Mutating a minibinder against an Azospirillum HEPN domain-containing protein

The starting design is a 76-residue minibinder, two helices joined by a loop: SKELRELLKKVGSKVGQIFSLMEQALDVALEIVEEAAKNGGELNFKKVQEFKDLHEKIEKLFDEIAKDYEEFERKQ

Its target is a HEPN domain-containing protein from Azospirillum: MKYFDDVAAAFKATDADIDQRILRAVEYNAHSSSFRAIERWDTVNRLAYFLLLFSQLEAEVNQLCQDLIRQRRASPVWAERRAWDILEHSDDRLRSIPFLNRVALLTDKGGTVYKRVKQLYEIRNKIAHGDLQIESLDVAQIAKDIERIAVSLKGVP

Co-folded model of the target and the binder:
Amino acid sequence: MKYFDDVAAAFKATDADIDQRILRAVEYNAHSSSFRAIERWDTVNRLAYFLLLFSQLEAEVNQLCQDLIRQRRASPVWAERRAWDILEHSDDRLRSIPFLNRVALLTDKGGTVYKRVKQLYEIRNKIAHGDLQIESLDVAQIAKDIERIAVSLKGVP
Amino acid sequence: SKELRELLKKVGSKVGQIFSLMEQALDVALEIVEEAAKNGGELNFKKVQEFKDLHEKIEKLFDEIAKDYEEFERKQ
């Protein structure tokens, strides 16, 4: 994941700065509206960094799917490549496949990796559709989960 | 008091600006994500800079609010 570490480091830095703003606001006896503004900024910052981190997983899924399709279409055994040959004739065909179906090429739909990716993808879609009633995200834990997901997806035969 | 009302009006105006900038920052993040999906995960660095600039404007406004409260406290 090309930019994942840079994005995660930027989140950590900005999250720490927001925490310090809360502490400073206590010191100057801020009005409740100022606390709500800082807390809302914390929430929005977490939503934004979640989107950026998840975009790196989306790109990794696409690259791994492309690599898998190229590998399977290169099989000298027709029975092994026949289903994969259908995908060869559409350069943008992979992008037309729903994201969760692309993930399903790389991991079992019944597995914990798929279930976690599905949960994260549902959050990503809520944000993209303007549903911002999402509670504050544990972005640090989500970043760890994305790293484990990416490792697991690379280990697929 | 008059001074308290003036503080809360000044701070309230800055809070309103912060909320508007937050909306823009999230919209820019969504644009970065959509373009990355089309470009193999590449981040549009011009839009990354726009996101950073919005973040800095928000942080500056929070710094101004902190100073407004500290100045008010000194006058008490």
């Amino acid at each position: 994941m090309k930019y994942f570490d840079d994005v995660a480091a930027a989140f950590k830095a900005t999250d720490a700065d927001i925490d310090q703003r809360i502490l400073r606001a206590v010191e100057y006896n801020a009005h409740s509206s100022s606390f709500r503004a800082i807390e809302r900024w914390d929430t929005v910052n977490r939503l934004a960094y979640f989107l950026l981190l998840f975009s790196q997983l989306e790109a990794e899924v696409n690259q791994l799917c492309q690599d898998l399709i190229r590998q399977r279409r290169a099989s000298p055994v027709w029975a092994e490549r026949r289903a994969w040959d259908i995908l060869e004739h559409s350069d943008d065909r992979l992008r037309s496949i729903p994201f969760l179906n692309r993930v399903a090429l790389l991991t079992d739909k019944g597995g914990t990796v798929y279930k976690r990716v599905k949960q994260l993808y549902e959050i990503r879609n809520k944000i993209a559709h303007g549903d911002l009633q999402i509670e504050s995200l544990d972005v640090a834990q989500i970043a760890k989960d994305i790293e484990r997901i990416a490792v697991s997806l690379k280990g697929v035969p | 008091s008059k001074e308290l009302r003036e503080l809360l009006k000044k701070v309230g105006s800055k809070v309103g600006q912060i909320f508007s900038l937050m909306e823009q920052a999230l919209d820019v993040a969504l644009e970065i994500v959509e373009e990355a999906a089309k470009n193999g995960g590449e981040l549009n660095f011009k839009k990354v800079q726009e996101f950073k600039d919005l973040h800095e404007k928000i942080e500056k406004l929070f710094d101004e609010i902190a100073k407004d409260y500290e100045e008010f406290e000194r006058k008490q």

The binder's first helix lays nonpolar side chains along the target from Ala37 to Leu52. Its loop meets target Lys2, Tyr3 and Gln56, and its second helix runs back over target Trp41 and Arg21 toward His31. All structures and binding effects here are predicted from computer models, not measured.

1. Y69E changes binder Tyr69, in the second helix, which rests against target Tyr28 and Ala30 and hydrogen-bonds to Ser34 and the His31 backbone. In the modelled complex, this mutation is affinity-enhancing. Glutamate gives up the packing but keeps both hydrogen bonds, suggesting that this site prefers a smaller polar group to a ring. Y69E becomes the running best.

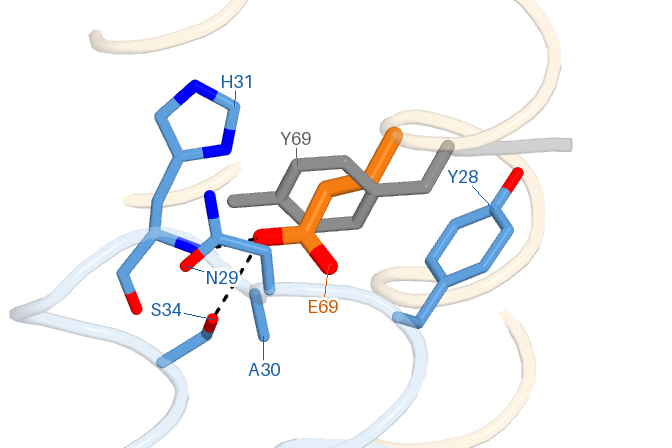
Y69E, with the old side chain gray, the new one orange, and target residues including Tyr28, His31 and Ser34 blue. In every panel, a dashed line is a polar contact in that particular model; the discussion ignores those that don't recur across predictions.

2. L7Y/L30E/E69M replaces that glutamate and two first-helix leucines: Leu7 grazes target His31, and Leu30 contacts target Leu51 and Ala128. The predicted advantage goes to the running best, by far. Tyr7 and Glu30 only brush the target, while Met69 trades its hydrogen bonds for contact with target Ala30. Lost packing and lost bonds may both contribute.

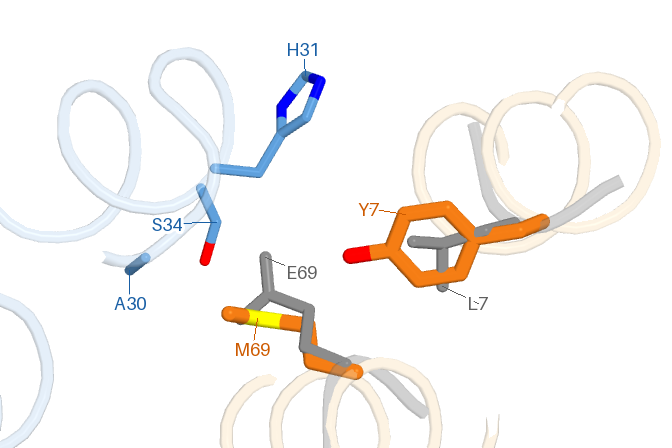
E69M and L7Y near target Ala30, His31 and Ser34.

3. L30K alone replaces the binder leucine beside target Leu51 and Ala128. What it does, basically, is leave predicted binding as it was. Lysine lies against target Ile127 and hydrogen-bonds to its backbone, perhaps compensating for the lost leucine contacts. Leu30 stays.

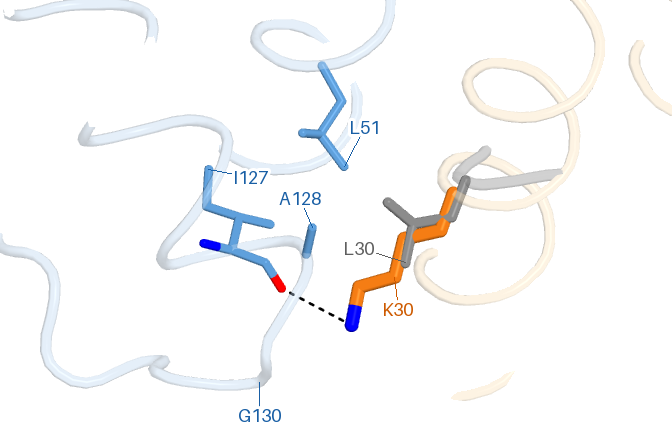
L30K among target Leu51, Ile127 and Ala128.

4. F19D removes a first-helix ring that covers target Ala37 and Arg40. Computed binding is about flat against the running best. Aspartate forms a salt bridge with target Arg40, so charge pairing plausibly substitutes for packing. Phe19 is retained.

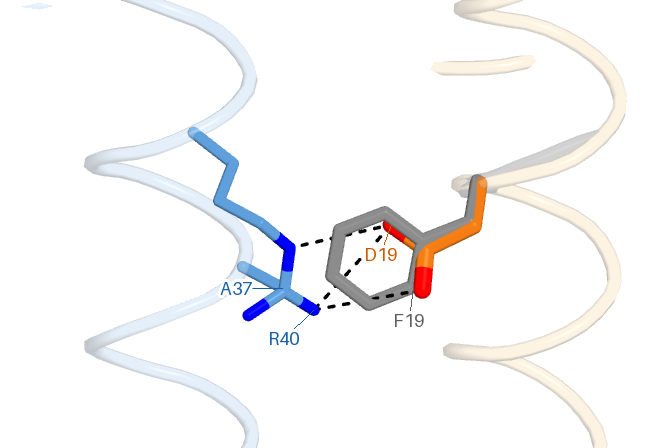
F19D beside target Ala37 and Arg40.

5. F45L/E69L/E70Q alters the second helix, where Phe45 touches target Tyr3, Glu69 bonds to target His31 and Ser34, and Glu70 touches target Tyr28. Relative to the running best, the modelled interaction is much weaker. None of the replacements holds a steady contact, so the helix probably loses its grip at both ends.

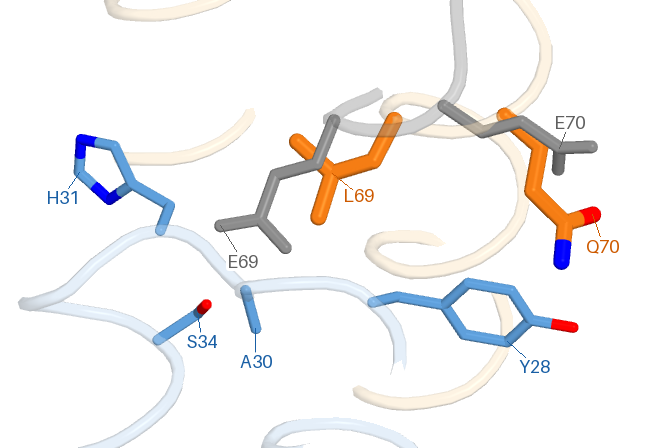
E69L and E70Q near target Tyr28, His31 and Ser34.

6. K67Q changes a second-helix lysine with no lasting target contact. The mutation is predicted to be affinity-neutral. Glutamine also stays clear of the target, which likely explains the indifference, and it is not kept.

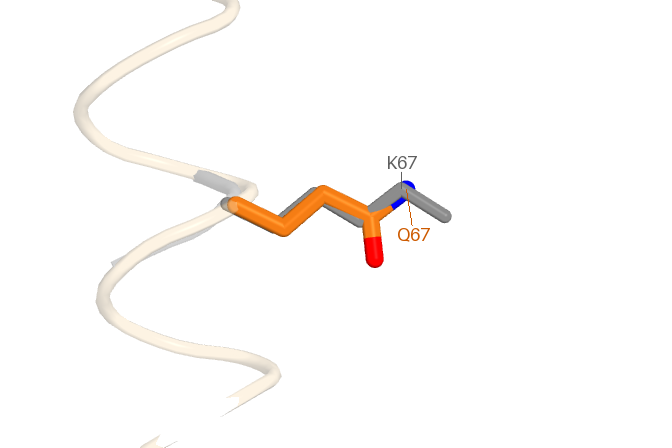
K67Q, with no target residue close enough to draw.

7. E69D shortens the binder acid that bonds to target His31 and Ser34. Against the running best, predicted binding is roughly a tie. Aspartate keeps the bond to target Ser34 and touches Ala30, apparently enough to offset the lost backbone bond. Glu69 stays.

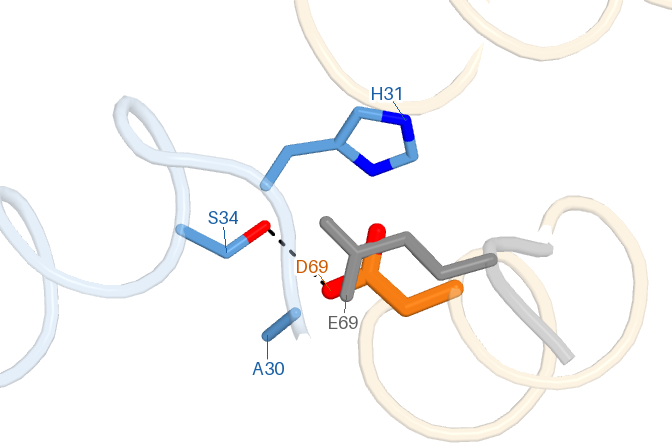
E69D beside target Ala30, His31 and Ser34.

8. L7F/K38L/D63N changes first-helix Leu7 and Lys38, which skim target His31 and Arg95 respectively, and second-helix Asp63, salt-bridged to target Arg21. What this mutant does is reduce predicted binding. Phe7 and Leu38 settle more closely on those partners, while Asn63 offers a hydrogen bond instead. Losing the charge pair may outweigh the added packing, though no mutation is tested alone.

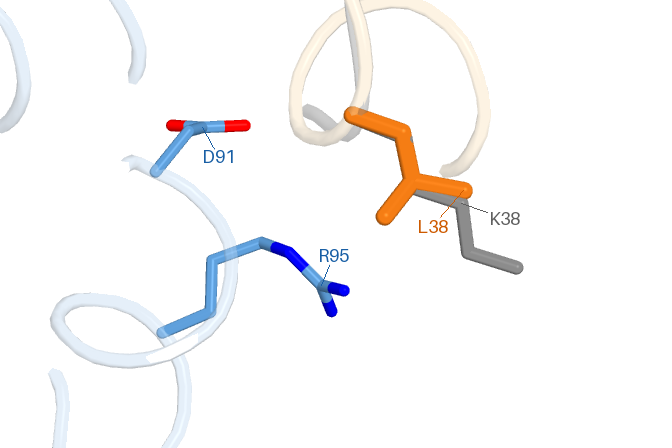
K38L near target Asp91 and Arg95.

9. V15L/V33A/E73R changes two first-helix valines, Val15 on target Ala37 and Val33 on target Leu51, Leu52 and Ser55, plus second-helix Glu73, which grazes target Tyr28. Predicted binding is up against the running best. Leu15 reaches target Ser33, Ala33 keeps only target Leu51, and Arg73 lies against target Tyr28, hydrogen-bonding to its backbone. Binder Glu34 gains a salt bridge to target Arg124 and binder Ala37 meets target Glu58, although binder Phe45 leaves target Tyr3 and Glu69 loses its backbone bond. The smaller alanine may let the helix sit closer, but the credit cannot be divided. All three mutations join the running best.

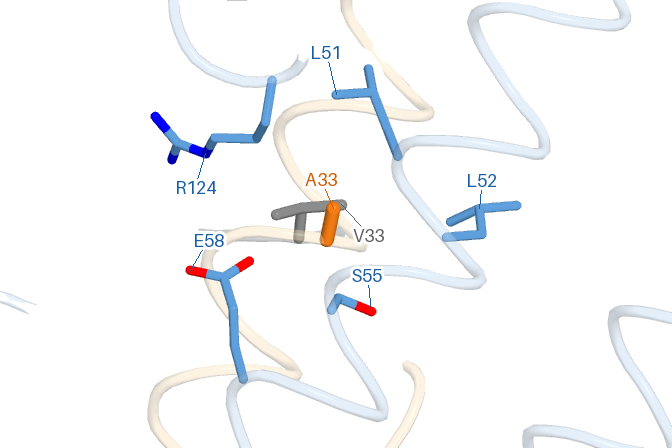
V33A among target Leu51, Leu52, Ser55, Glu58 and Arg124.

10. E59S removes a second-helix glutamate that pairs with target Arg21 and hydrogen-bonds to Trp41. The modelled interaction is neither clearly stronger nor weaker. Serine hardly reaches either partner; perhaps those bonds only just repay the cost of shedding water. Glu59 stays.

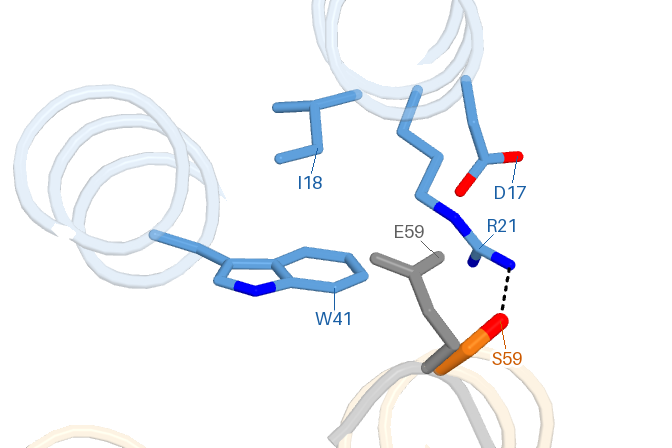
E59S near target Asp17, Arg21 and Trp41.

11. L30V trims the binder leucine on target Leu51 and Ala128. In the computed complex, the change is affinity-neutral. Valine keeps both contacts, so a smaller nonpolar group seems sufficient, even though binder Glu34 loses its salt bridge. The running best is unchanged.

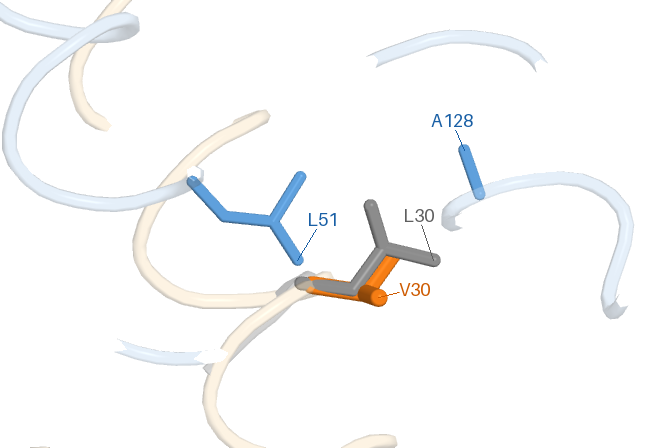
L30V beside target Leu51 and Ala128.

12. L30A/K38M/L43N changes the same leucine, binder Lys38 at the fringe of target Arg95, and loop residue Leu43 on target Tyr3. The running best has a large predicted advantage. Ala30 and Met38 make only glancing contact, Asn43 makes no steady one, and binder Gly41 loses its backbone bond to target Gln56. Removing two leucines plausibly loosens the helix and loop together.

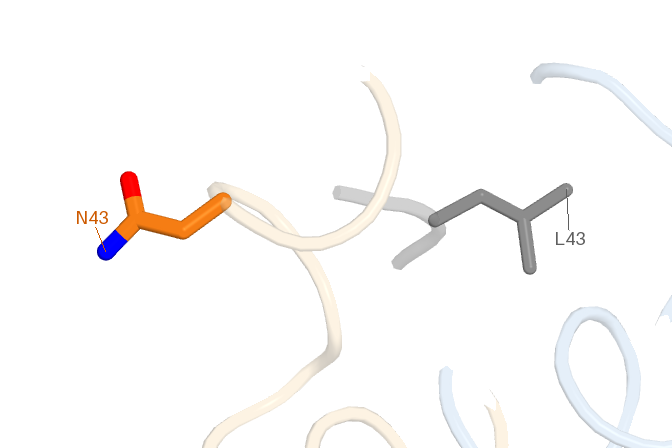
L43N, with the old binder laid onto the new pose and no target residue close enough to draw.

13. I32L/E42Q/F72L changes first-helix Ile32 on target Leu52, loop Glu42, which pairs with target Lys2 and bonds to Tyr3, and second-helix Phe72, which brushes target His31. Basically, this leaves expected binding as it was. Leu32 keeps its partner, Gln42 hydrogen-bonds to target Lys2 and touches Tyr3, and Leu72 sits clear. A neutral polar group seems adequate in the loop. None is carried forward.

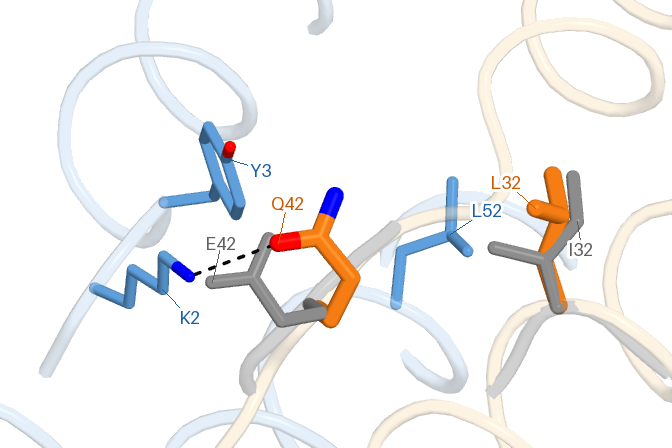
E42Q and I32L near target Lys2, Tyr3 and Leu52.

14. A33V/H55F/F62V changes binder Ala33 on target Leu51 and two second-helix residues flanking target Trp41: His55 also touches target Thr14, and Phe62 target Arg21, Ala37 and Ile38. Computed binding is sharply down. Val33 regains its original contacts, Phe55 shifts to target Asn45, and Val62 keeps only target Ile38 and Trp41. Thinner packing around that tryptophan is a likely cause, though restoring Val33 may also cost something.

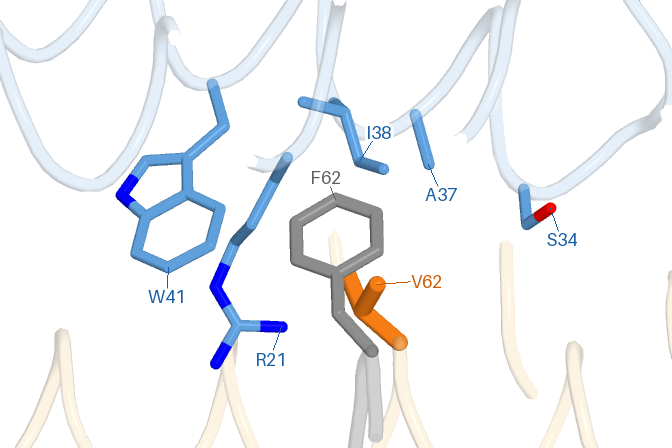
F62V among target Arg21, Ala37, Ile38 and Trp41.

15. A29L/G41A/E59G changes first-helix Ala29 on target Ala48, loop Gly41, bonded to target Gln56, and Glu59, bonded to target Arg21 and Trp41. Relative to the running best, the predicted interaction is far weaker. Leu29 adds target Leu52, Ala41 keeps its backbone bond, and Gly59 scarcely makes contact. Binder Leu26 and Leu30 lose some packing, so Leu29 may wedge the helix away. Removing glycine from a loop and adding it to a helix could also destabilize the binder.

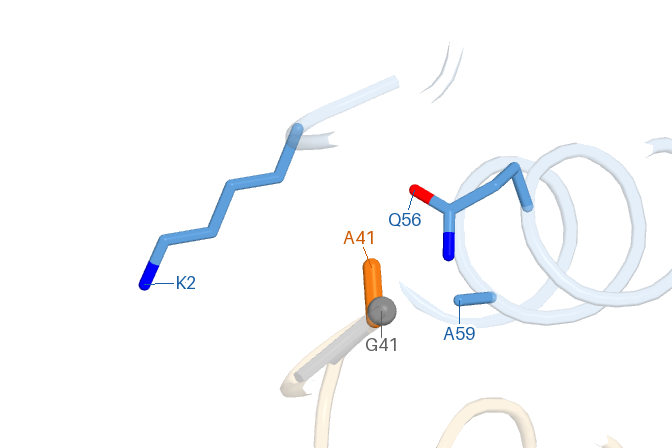
G41A near target Lys2, Gln56 and Ala59.

16. L15W/A29P/I58M changes first-helix Leu15 and Ala29 and second-helix Ile58, which touch target Ser33, Ala48 and Trp41 respectively. The combination is modelled as affinity-reducing. Trp15 covers target Ser34 and Ala37, Pro29 adds target Leu52, and Met58 keeps its partner, but binder Phe19 and Met22 lose contacts. Tryptophan's bulk or a proline kink may displace the first helix.

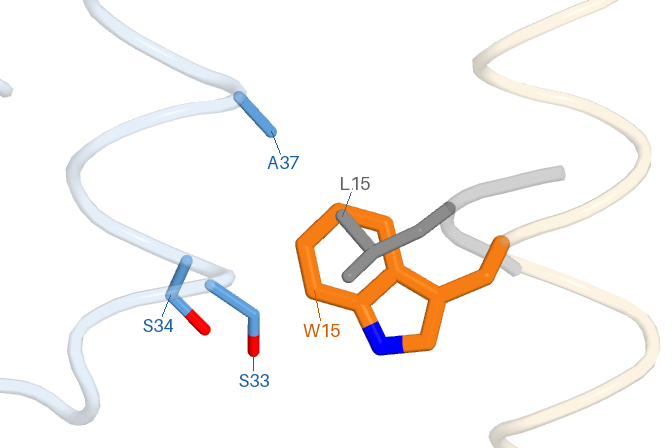
L15W beside target Ser33, Ser34 and Ala37.

17. D27K/D53N/E59T changes an aspartate on each helix, neither in steady contact, and the glutamate bonded to target Arg21 and Trp41. Predicted binding is essentially flat. Lys27 and Asn53 stay off the interface, while Thr59 leans on target Arg21, again suggesting that this salt bridge is dispensable. The mutant is not kept.

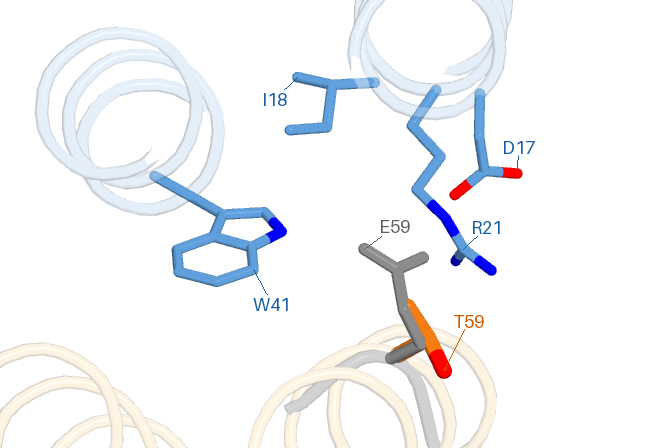
E59T near target Asp17, Arg21 and Trp41.

The overall best is mutant 9, carrying V15L/V33A/Y69E/E73R, with a confidently modelled interface and far better predicted binding than the start: SKELRELLKKVGSKLGQIFSLMEQALDVALEIAEEAAKNGGELNFKKVQEFKDLHEKIEKLFDEIAKDEEEFRRKQ

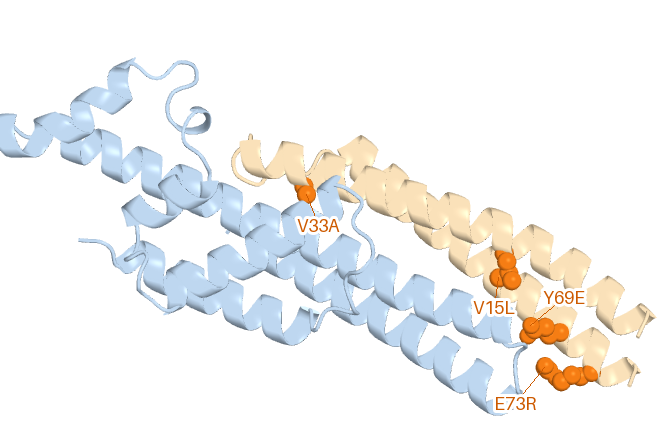
The final complex, target pale blue and binder pale orange, with side chains that differ from the start as orange spheres.

The predictions favor a largely nonpolar core: binder Met22, His55, Ile58 and Phe62 around target Trp41, binder Leu26, Ala29 and Phe51 around target Ala48, and binder Leu43 on target Tyr3. The clearest single preference is for an acid at binder position 69, within hydrogen-bonding reach of target Ser34. Binder Leu15, Ala33 and Arg73 are favored as a set. There is latitude elsewhere on the binder, since position 19 accepts aspartate, 30 lysine or valine, and 59 serine or threonine.

What to avoid is less certain, because each predicted loss involves several mutations. The models disfavor combinations that make binder position 69 nonpolar, shrink Phe62, make Leu43 polar, neutralize Asp63, put glutamate or alanine at 30, or replace the small Ala29 with leucine or proline.